The target is acetolactate synthase from Donghicola, possibly just one domain of it: MSVVRISVFVALFGAATTAAGQEGAPTVPSGLDLSLQEVILENLPDGKVQARYRYLAPDLADAGYDRVAGDFPALCDQYALPELTGQGHDVAHIILSMSDRPVVFGDSDPEAVQFFEAFSVTDATCVWEAF

The starting binder is a nanobody of 121 residues: QVQLVESGGGLVQAGGSLRLSCAASGYTSNIRAVGWFRQAPGKEREGVAAMQTAIGSTLYADSVKGRFTISRDKGKNTVYLQMDSLKPEDTATYYCAASDYNNGGGEWDHWGQGTQVTVSS

Predicted structure:
Amino acid sequence: MSVVRISVFVALFGAATTAAGQEGAPTVPSGLDLSLQEVILENLPDGKVQARYRYLAPDLADAGYDRVAGDFPALCDQYALPELTGQGHDVAHIILSMSDRPVVFGDSDPEAVQFFEAFSVTDATCVWEAF
Amino acid sequence: QVQLVESGGGLVQAGGSLRLSCAASGYTSNIRAVGWFRQAPGKEREGVAAMQTAIGSTLYADSVKGRFTISRDKGKNTVYLQMDSLKPEDTATYYCAASDYNNGGGEWDHWGQGTQVTVSS
């Protein structure tokens, strides 16, 4: 694991991260430990933004998709979208990912467990993208 | 191994109703979403309705909102599409589909063979 990921994990500090809510470690319905690995922003032709929030979840393989599926809308509505709009972005799409181990964006790791969900933004709300 | 089998298609008059069923069998533990697609002759296949299996979130195409309802019976591994207030432009082959969780989302990995719905004017 890289030094950058250790620094993010240390900044979250301890079992009381749920009480600190807004610092790096989001609180999600599953209770799974998550840390934000990186955010990637892409400007779209119409002046809107697409954002990728890439989370690290070391226990993801044991948790499984069914346990964490509800975490994605919570992350989108409670953390990603508010942060982006607070920064002045007009957000079109938010893509959230979880990985049980660090994976460089654009690389593949066949041993990594990764889950993804995509959302469009409508009326300041994340709407699940199925199509 | 997931197999999807649609049933319930047929001929119906405009304004009528029809309920499609999709029975799933095989290895279904990796399925994150189920949905219905349709394809009219000479057109591309389009999404109609989808449901995220774990939390039940749904999405509908604008052309069917308020008229179509996706639902499921988890105990029977069956997904339904209730189609009300049918219009001639709803005429198509309807396909059940399922999506495995993966790195991209939005991909539909398993498909039924389709059932014909014909709405007469």

Residues are numbered sequentially along each chain, not by an antibody scheme. The site on the target includes the helical residues Y65, D66, A69, G70 and P73, the strand residues I95, Q114 to A118 and W128, and the loop residues A130 and F131. Every structure here, and every gain, loss or tie in binding, is computed rather than measured. Each trial mutates the parent, meaning the best binder design so far.

A colleague expects I55->L + S99->A to bind the target more poorly than the starting design. Do the predictions agree? No, predicted binding is comparable, and neither mutation is kept. In CDR2, leucine keeps isoleucine's contacts with target A69 and G70 and also reaches P73. Position 99 in CDR3 makes no lasting contact as either serine or alanine.

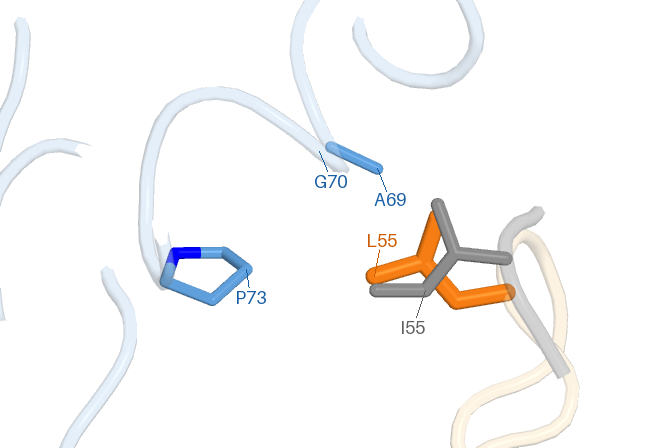
I55->L is shown with target A69, G70 and P73, with the old side chain gray, the new one orange and the target's residues blue. Only one of the repeated predictions is pictured each time, with dashes for its possible hydrogen bonds; a bond that most other predictions lack is treated as absent in the text.

How does A50->L + N103->V compare with the parent? It is predicted to underperform and is dropped. In the parent, A50 of CDR2 lies against target W128 and F131, while N103 of CDR3 grazes target F116. The variant cannot be placed reliably on the target. Leucine may be too bulky beside the two aromatic rings, though the second mutation could also contribute.

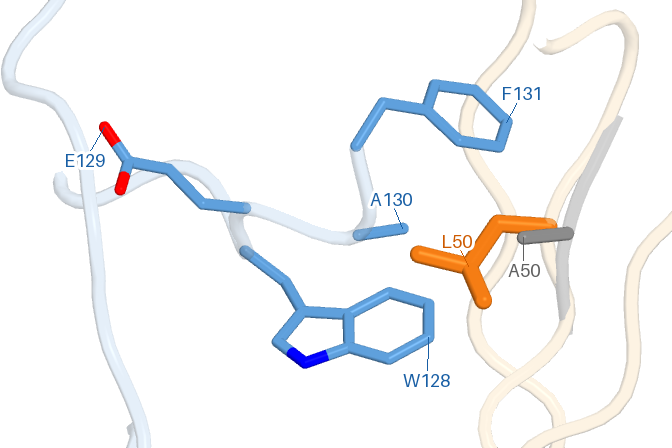
A50->L is overlaid on the parent's pose, beside target W128, E129, A130 and F131.

True or false: Y101->V + N102->S makes the nanobody a weaker binder? False, it is predicted to bind more strongly and becomes the parent. In CDR3, valine meets target Y65 and F115 as tyrosine did. Position 102 stays at the fringe, brushing target Q114 and F116 in place of Q114 and F115. A compact, beta-branched residue may sit more easily beside the target strand, but the gain belongs to the pair.

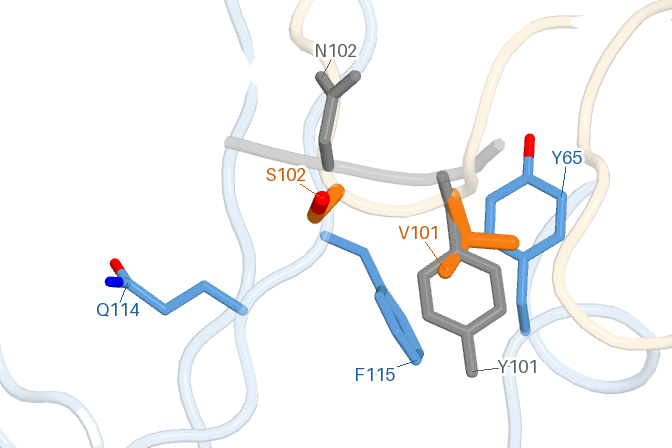
Y101->V + N102->S is shown with target Y65, Q114 and F115.

Is the A33->V + S102->T variant worse at binding than the parent? Yes, it is predicted to be much worse and is discarded. A33 in CDR1 rests against target W128, and binder S102 lightly touches target Q114 and F116. The variant has no dependable modelled arrangement. Both mutations add a branch near the backbone, and crowding against W128 is a plausible cause, though it is not tested alone.

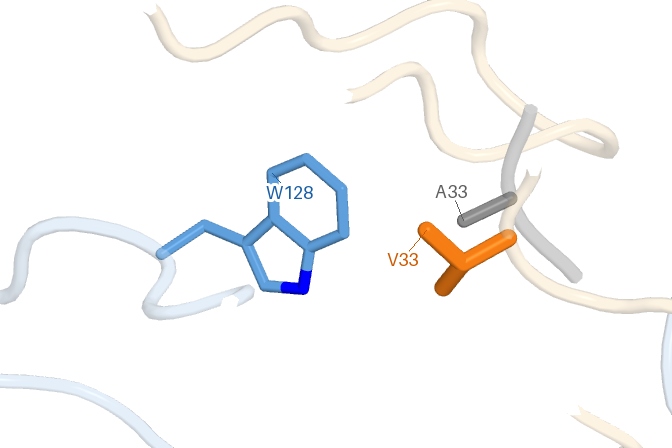
A33->V is shown beside target W128.

Would a colleague be justified in expecting R32->F + L59->F to weaken binding? Yes, predicted binding falls sharply, and the parent stays. R32 in CDR1 lies against target Y65 and forms a salt bridge with E117, while L59 in CDR2 contacts target A130 and F131. The new contacts are uncertain, but phenylalanine has no charge to offer a glutamate and takes more room than leucine.

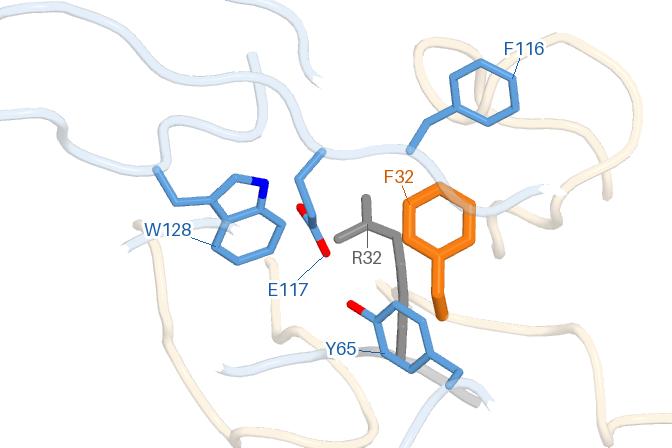
R32->F is shown with target Y65, F116, E117 and W128.

How would you rate R32->F + L59->E against the parent? It is predicted to fall far short and is not kept. No reliable complex emerges. Besides removing the partner of target E117, this pair puts a negative charge where leucine met the nonpolar target A130 and F131. Either change could hurt, although R32->F is common to this trial and the previous one.

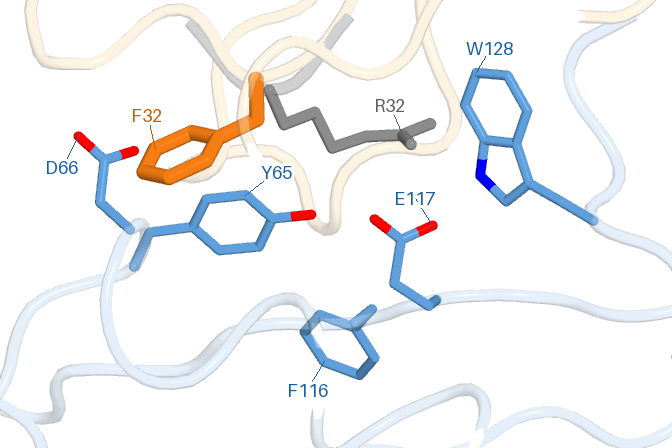
R32->F is overlaid on the parent's pose, near target Y65, D66, F116, E117 and W128.

True or false: R32->Y alone weakens binding? True, the predicted loss is large, and arginine stays. The variant's placement is uncertain, but this single mutation shows that changing position 32 is enough to do the damage. Tyrosine offers a ring and a hydroxyl, which apparently cannot replace a flexible, positively charged side chain next to target Y65 and E117.

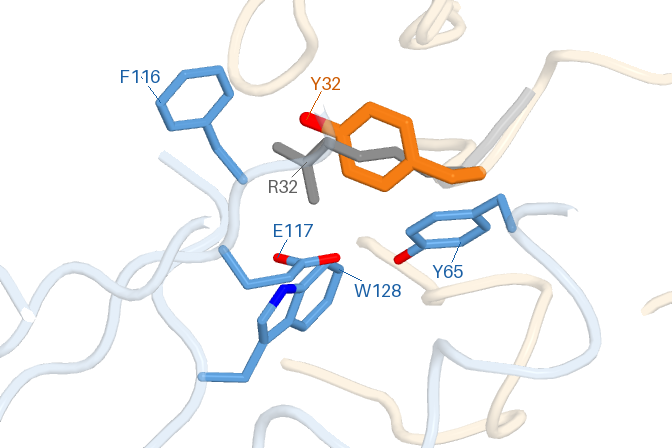
R32->Y is overlaid on the parent's pose, near target Y65, F116, E117 and W128.

Does R32->S + L59->F bind less well than the parent? Yes, it is predicted to bind far less well and is set aside. Again the model settles on no trustworthy arrangement. Serine is small, so excess bulk at position 32 cannot explain this loss, whereas the missing salt bridge to target E117 could. Phenylalanine at 59, where leucine met target A130 and F131, may add its own cost.

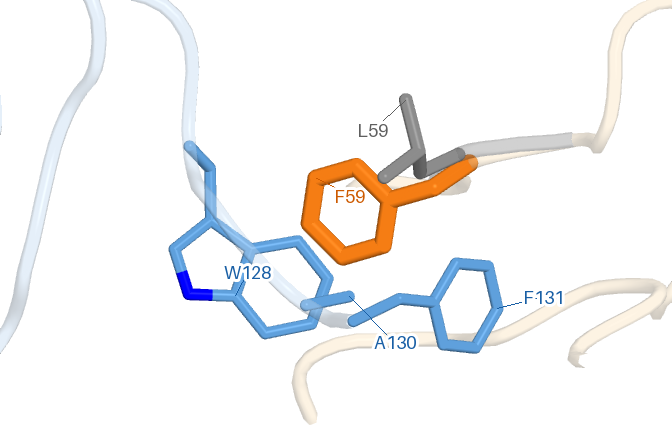
L59->F is overlaid on the parent's pose, beside target W128, A130 and F131.

A colleague suspects that S102->G + G104->Y binds more poorly than the parent. Is that your view too? The prediction agrees, by a wide margin, and both mutations are dropped. In the parent, both CDR3 positions skim target F116, and S102 also skims Q114. Such light contacts do not explain the loss, and the variant's own are uncertain. Moving a glycine and adding a large ring may change the shapes the loop can adopt.

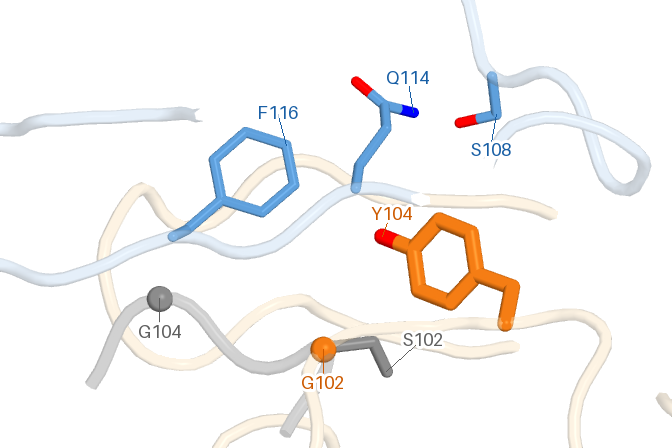
S102->G + G104->Y is shown with target S108, Q114 and F116.

What does S57->G + V101->R do relative to the parent? It lowers predicted binding, so the parent stands. Position 57 in CDR2 only grazes target W128 either way. Arginine at 101 keeps the contact with target Y65 and gains a salt bridge to D66, but loses valine's contact with F115. The new charge pair may not repay that lost nonpolar contact, though glycine could also loosen CDR2.

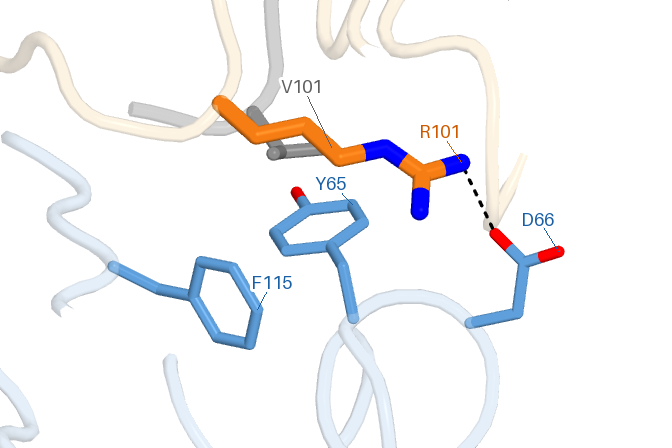
V101->R is shown with target Y65, D66 and F115.

True or false: G105->P makes the nanobody a weaker binder? False, predicted binding strengthens, and the mutation joins the parent. Glycine at this CDR3 position made only glancing contact with target E129, whereas proline settles against target I95 and A118. Its ring probably helps by covering this nonpolar patch, and it may also restrain a flexible, glycine-rich loop.

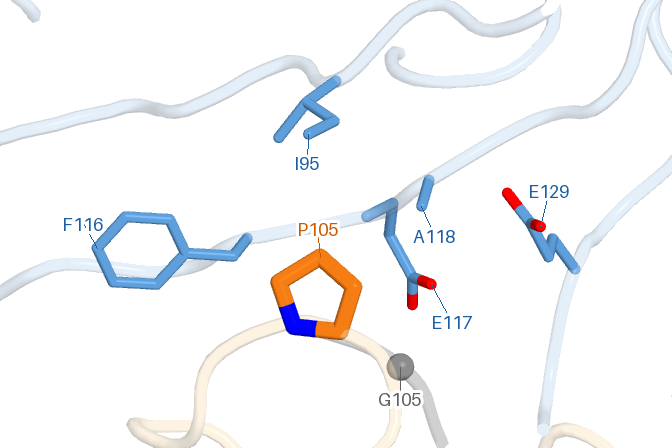
G105->P is shown with target I95, F116, E117, A118 and E129.

Is the V101->L variant a poorer binder than this parent? Yes, it is predicted to be poorer, and valine stays. Leucine still meets target Y65 but loses F115, as arginine did. Being hydrophobic therefore seems insufficient here: valine's short, beta-branched shape may be what lets it fit against both rings.

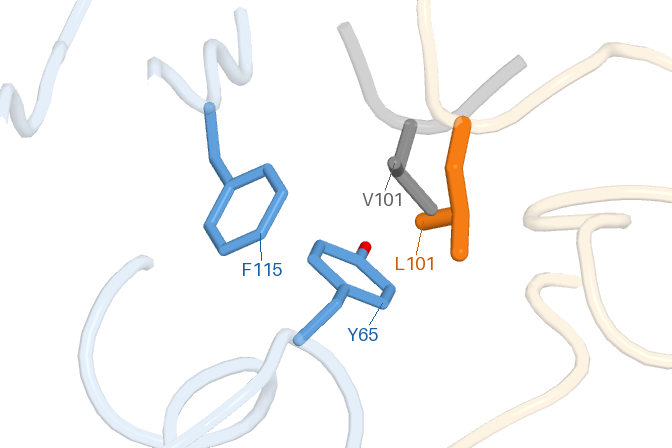
V101->L is shown with target Y65 and F115.

Is it true, as a colleague thinks, that Q52->L weakens binding? Yes, the computed loss is large, and the mutation is rejected. Q52 in CDR2 lies against target Y65 and W128 and hydrogen-bonds to Y65. With leucine, the binder has no convincing placement. A branched hydrocarbon may fit poorly in a space that accepts a flat, polar amide.

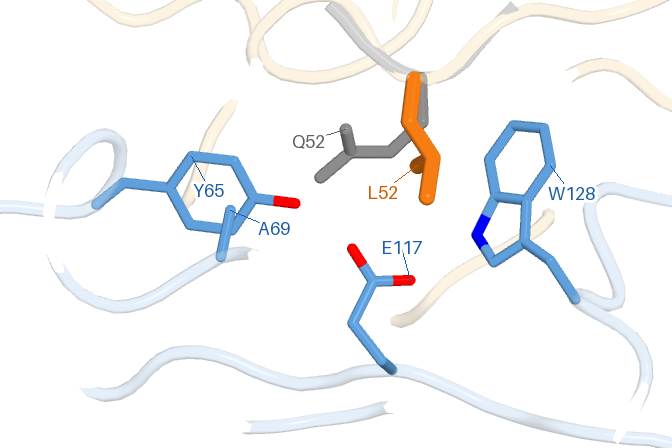
Q52->L is overlaid on the parent's pose, near target Y65, A69, E117 and W128.

How does A50->L + S57->D fare against the parent? It is predicted to do much worse and is discarded. Both CDR2 residues contact target W128 in the parent, and A50 also meets F131. The variant's contacts cannot be assigned with confidence. Both pairs containing A50->L lose ground, which suggests crowding, but a negative charge beside the tryptophan could be costly too.

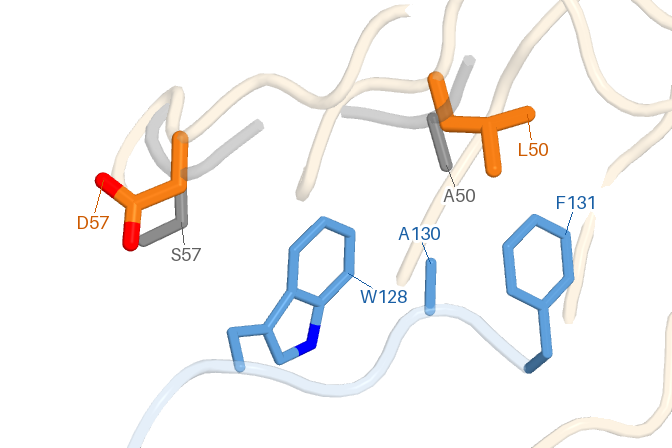
A50->L + S57->D is shown with target W128, A130 and F131.

True or false: R32->Y weakens binding when the parent carries P105? True, the predicted drop is again large, and arginine is retained. This time the contacts can be read. Tyrosine touches target Y65 and E117, but the salt bridge is gone, and binder W108 also loses its contact with target F131. Filling the space next to E117 appears to be no substitute for pairing with its charge.

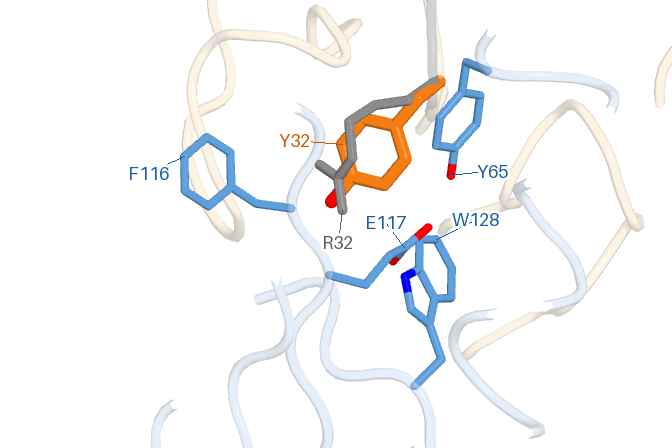
R32->Y is shown with target Y65, F116, E117 and W128.

Is R32->W worse at binding than the parent? Yes, it is predicted to be far worse and is not carried forward. No well-defined complex is found. Tryptophan could in principle stack with target Y65, but like every other replacement tried here it lacks the positive charge that pairs with target E117.

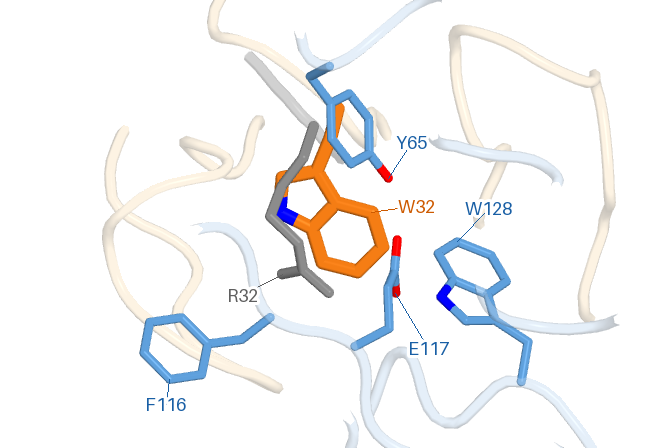
R32->W is shown with target Y65, F116, E117 and W128.

A colleague expects I55->L on its own to bind more poorly than the parent. Do you agree? The prediction is that it binds more strongly, and it becomes the parent. Leucine touches the same target residues as isoleucine, A69 and G70, so the local contacts do not explain the gain. Elsewhere, binder V101 gains a backbone-to-backbone hydrogen bond with target F116, while binder Q52 loses its hydrogen bond to target Y65, suggesting a small shift in seating. The earlier tie involving I55->L came with S99->A and a different parent.

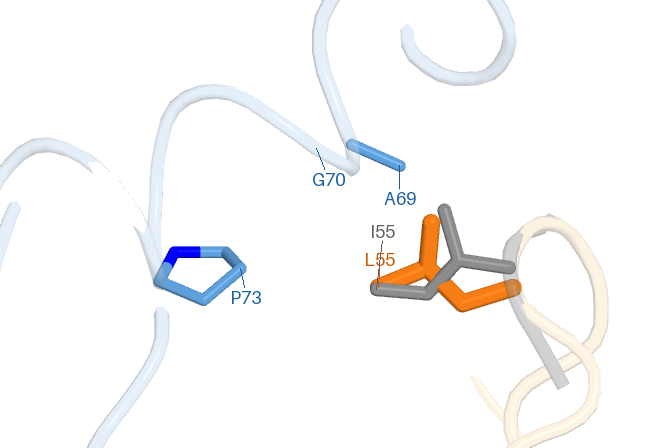
I55->L is shown with target A69, G70 and P73.

How does Q52->N compare with the parent? It is predicted to bind about equally well, so glutamine stays. The shorter amide keeps the contact with target W128 and restores the hydrogen bond to Y65, without a clear benefit. Taken with the leucine result, this suggests that an amide's polarity or shape matters more at position 52 than that particular bond.

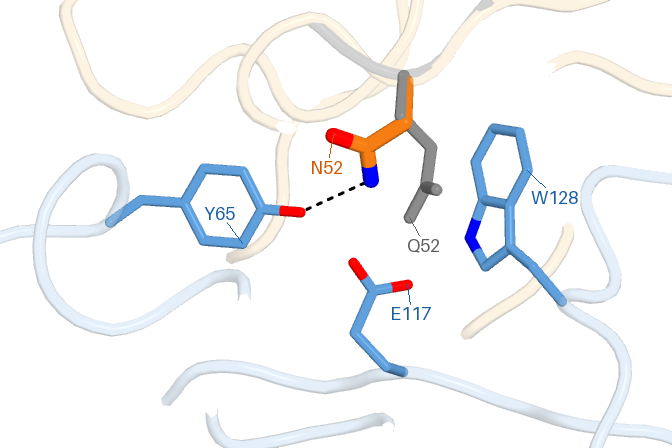
Q52->N is shown with target Y65, E117 and W128.

The best design overall carries I55->L + Y101->V + N102->S + G105->P and is predicted to bind far better than the start, with a confidently modelled interface: QVQLVESGGGLVQAGGSLRLSCAASGYTSNIRAVGWFRQAPGKEREGVAAMQTALGSTLYADSVKGRFTISRDKGKNTVYLQMDSLKPEDTATYYCAASDVSNGPGEWDHWGQGTQVTVSS

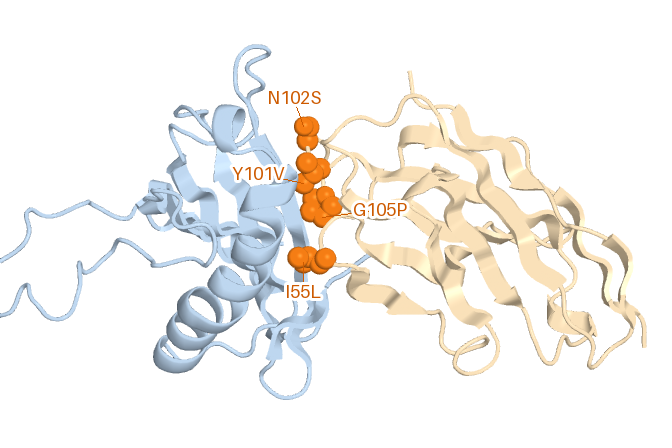
The whole final complex is shown with the target pale blue, the binder pale orange and the side chains that differ from the start as orange spheres.

Against this target, the predictions favor a binder that combines a charge pair with closely fitted nonpolar contacts. Arginine at binder position 32 pairs with target E117, lies against Y65 and, in the final model, hydrogen-bonds to the backbone of F116. Around target W128 and F131, the favored design keeps small alanines at 33 and 50, an amide at 52 and leucine at 59. Binder F37 and W108 also meet target F131, and that tryptophan hydrogen-bonds to the backbone of target A130, though neither position is varied.

In CDR3, the predictions favor a compact valine at 101, which meets target Y65 and F115 and pairs with the backbone of F116, and a proline at 105, which covers target I95 and F116 to A118. In CDR2, they favor leucine at 55 against target A69 and G70 once those CDR3 changes are present. They argue most directly against aromatic replacements for binder R32 and against leucine at 52 or 101. Less certainly, because the evidence comes from paired mutations, they also disfavor serine at 32, larger side chains at 33, 50 and 104, aspartate at 57, phenylalanine or glutamate at 59, and arginine at 101.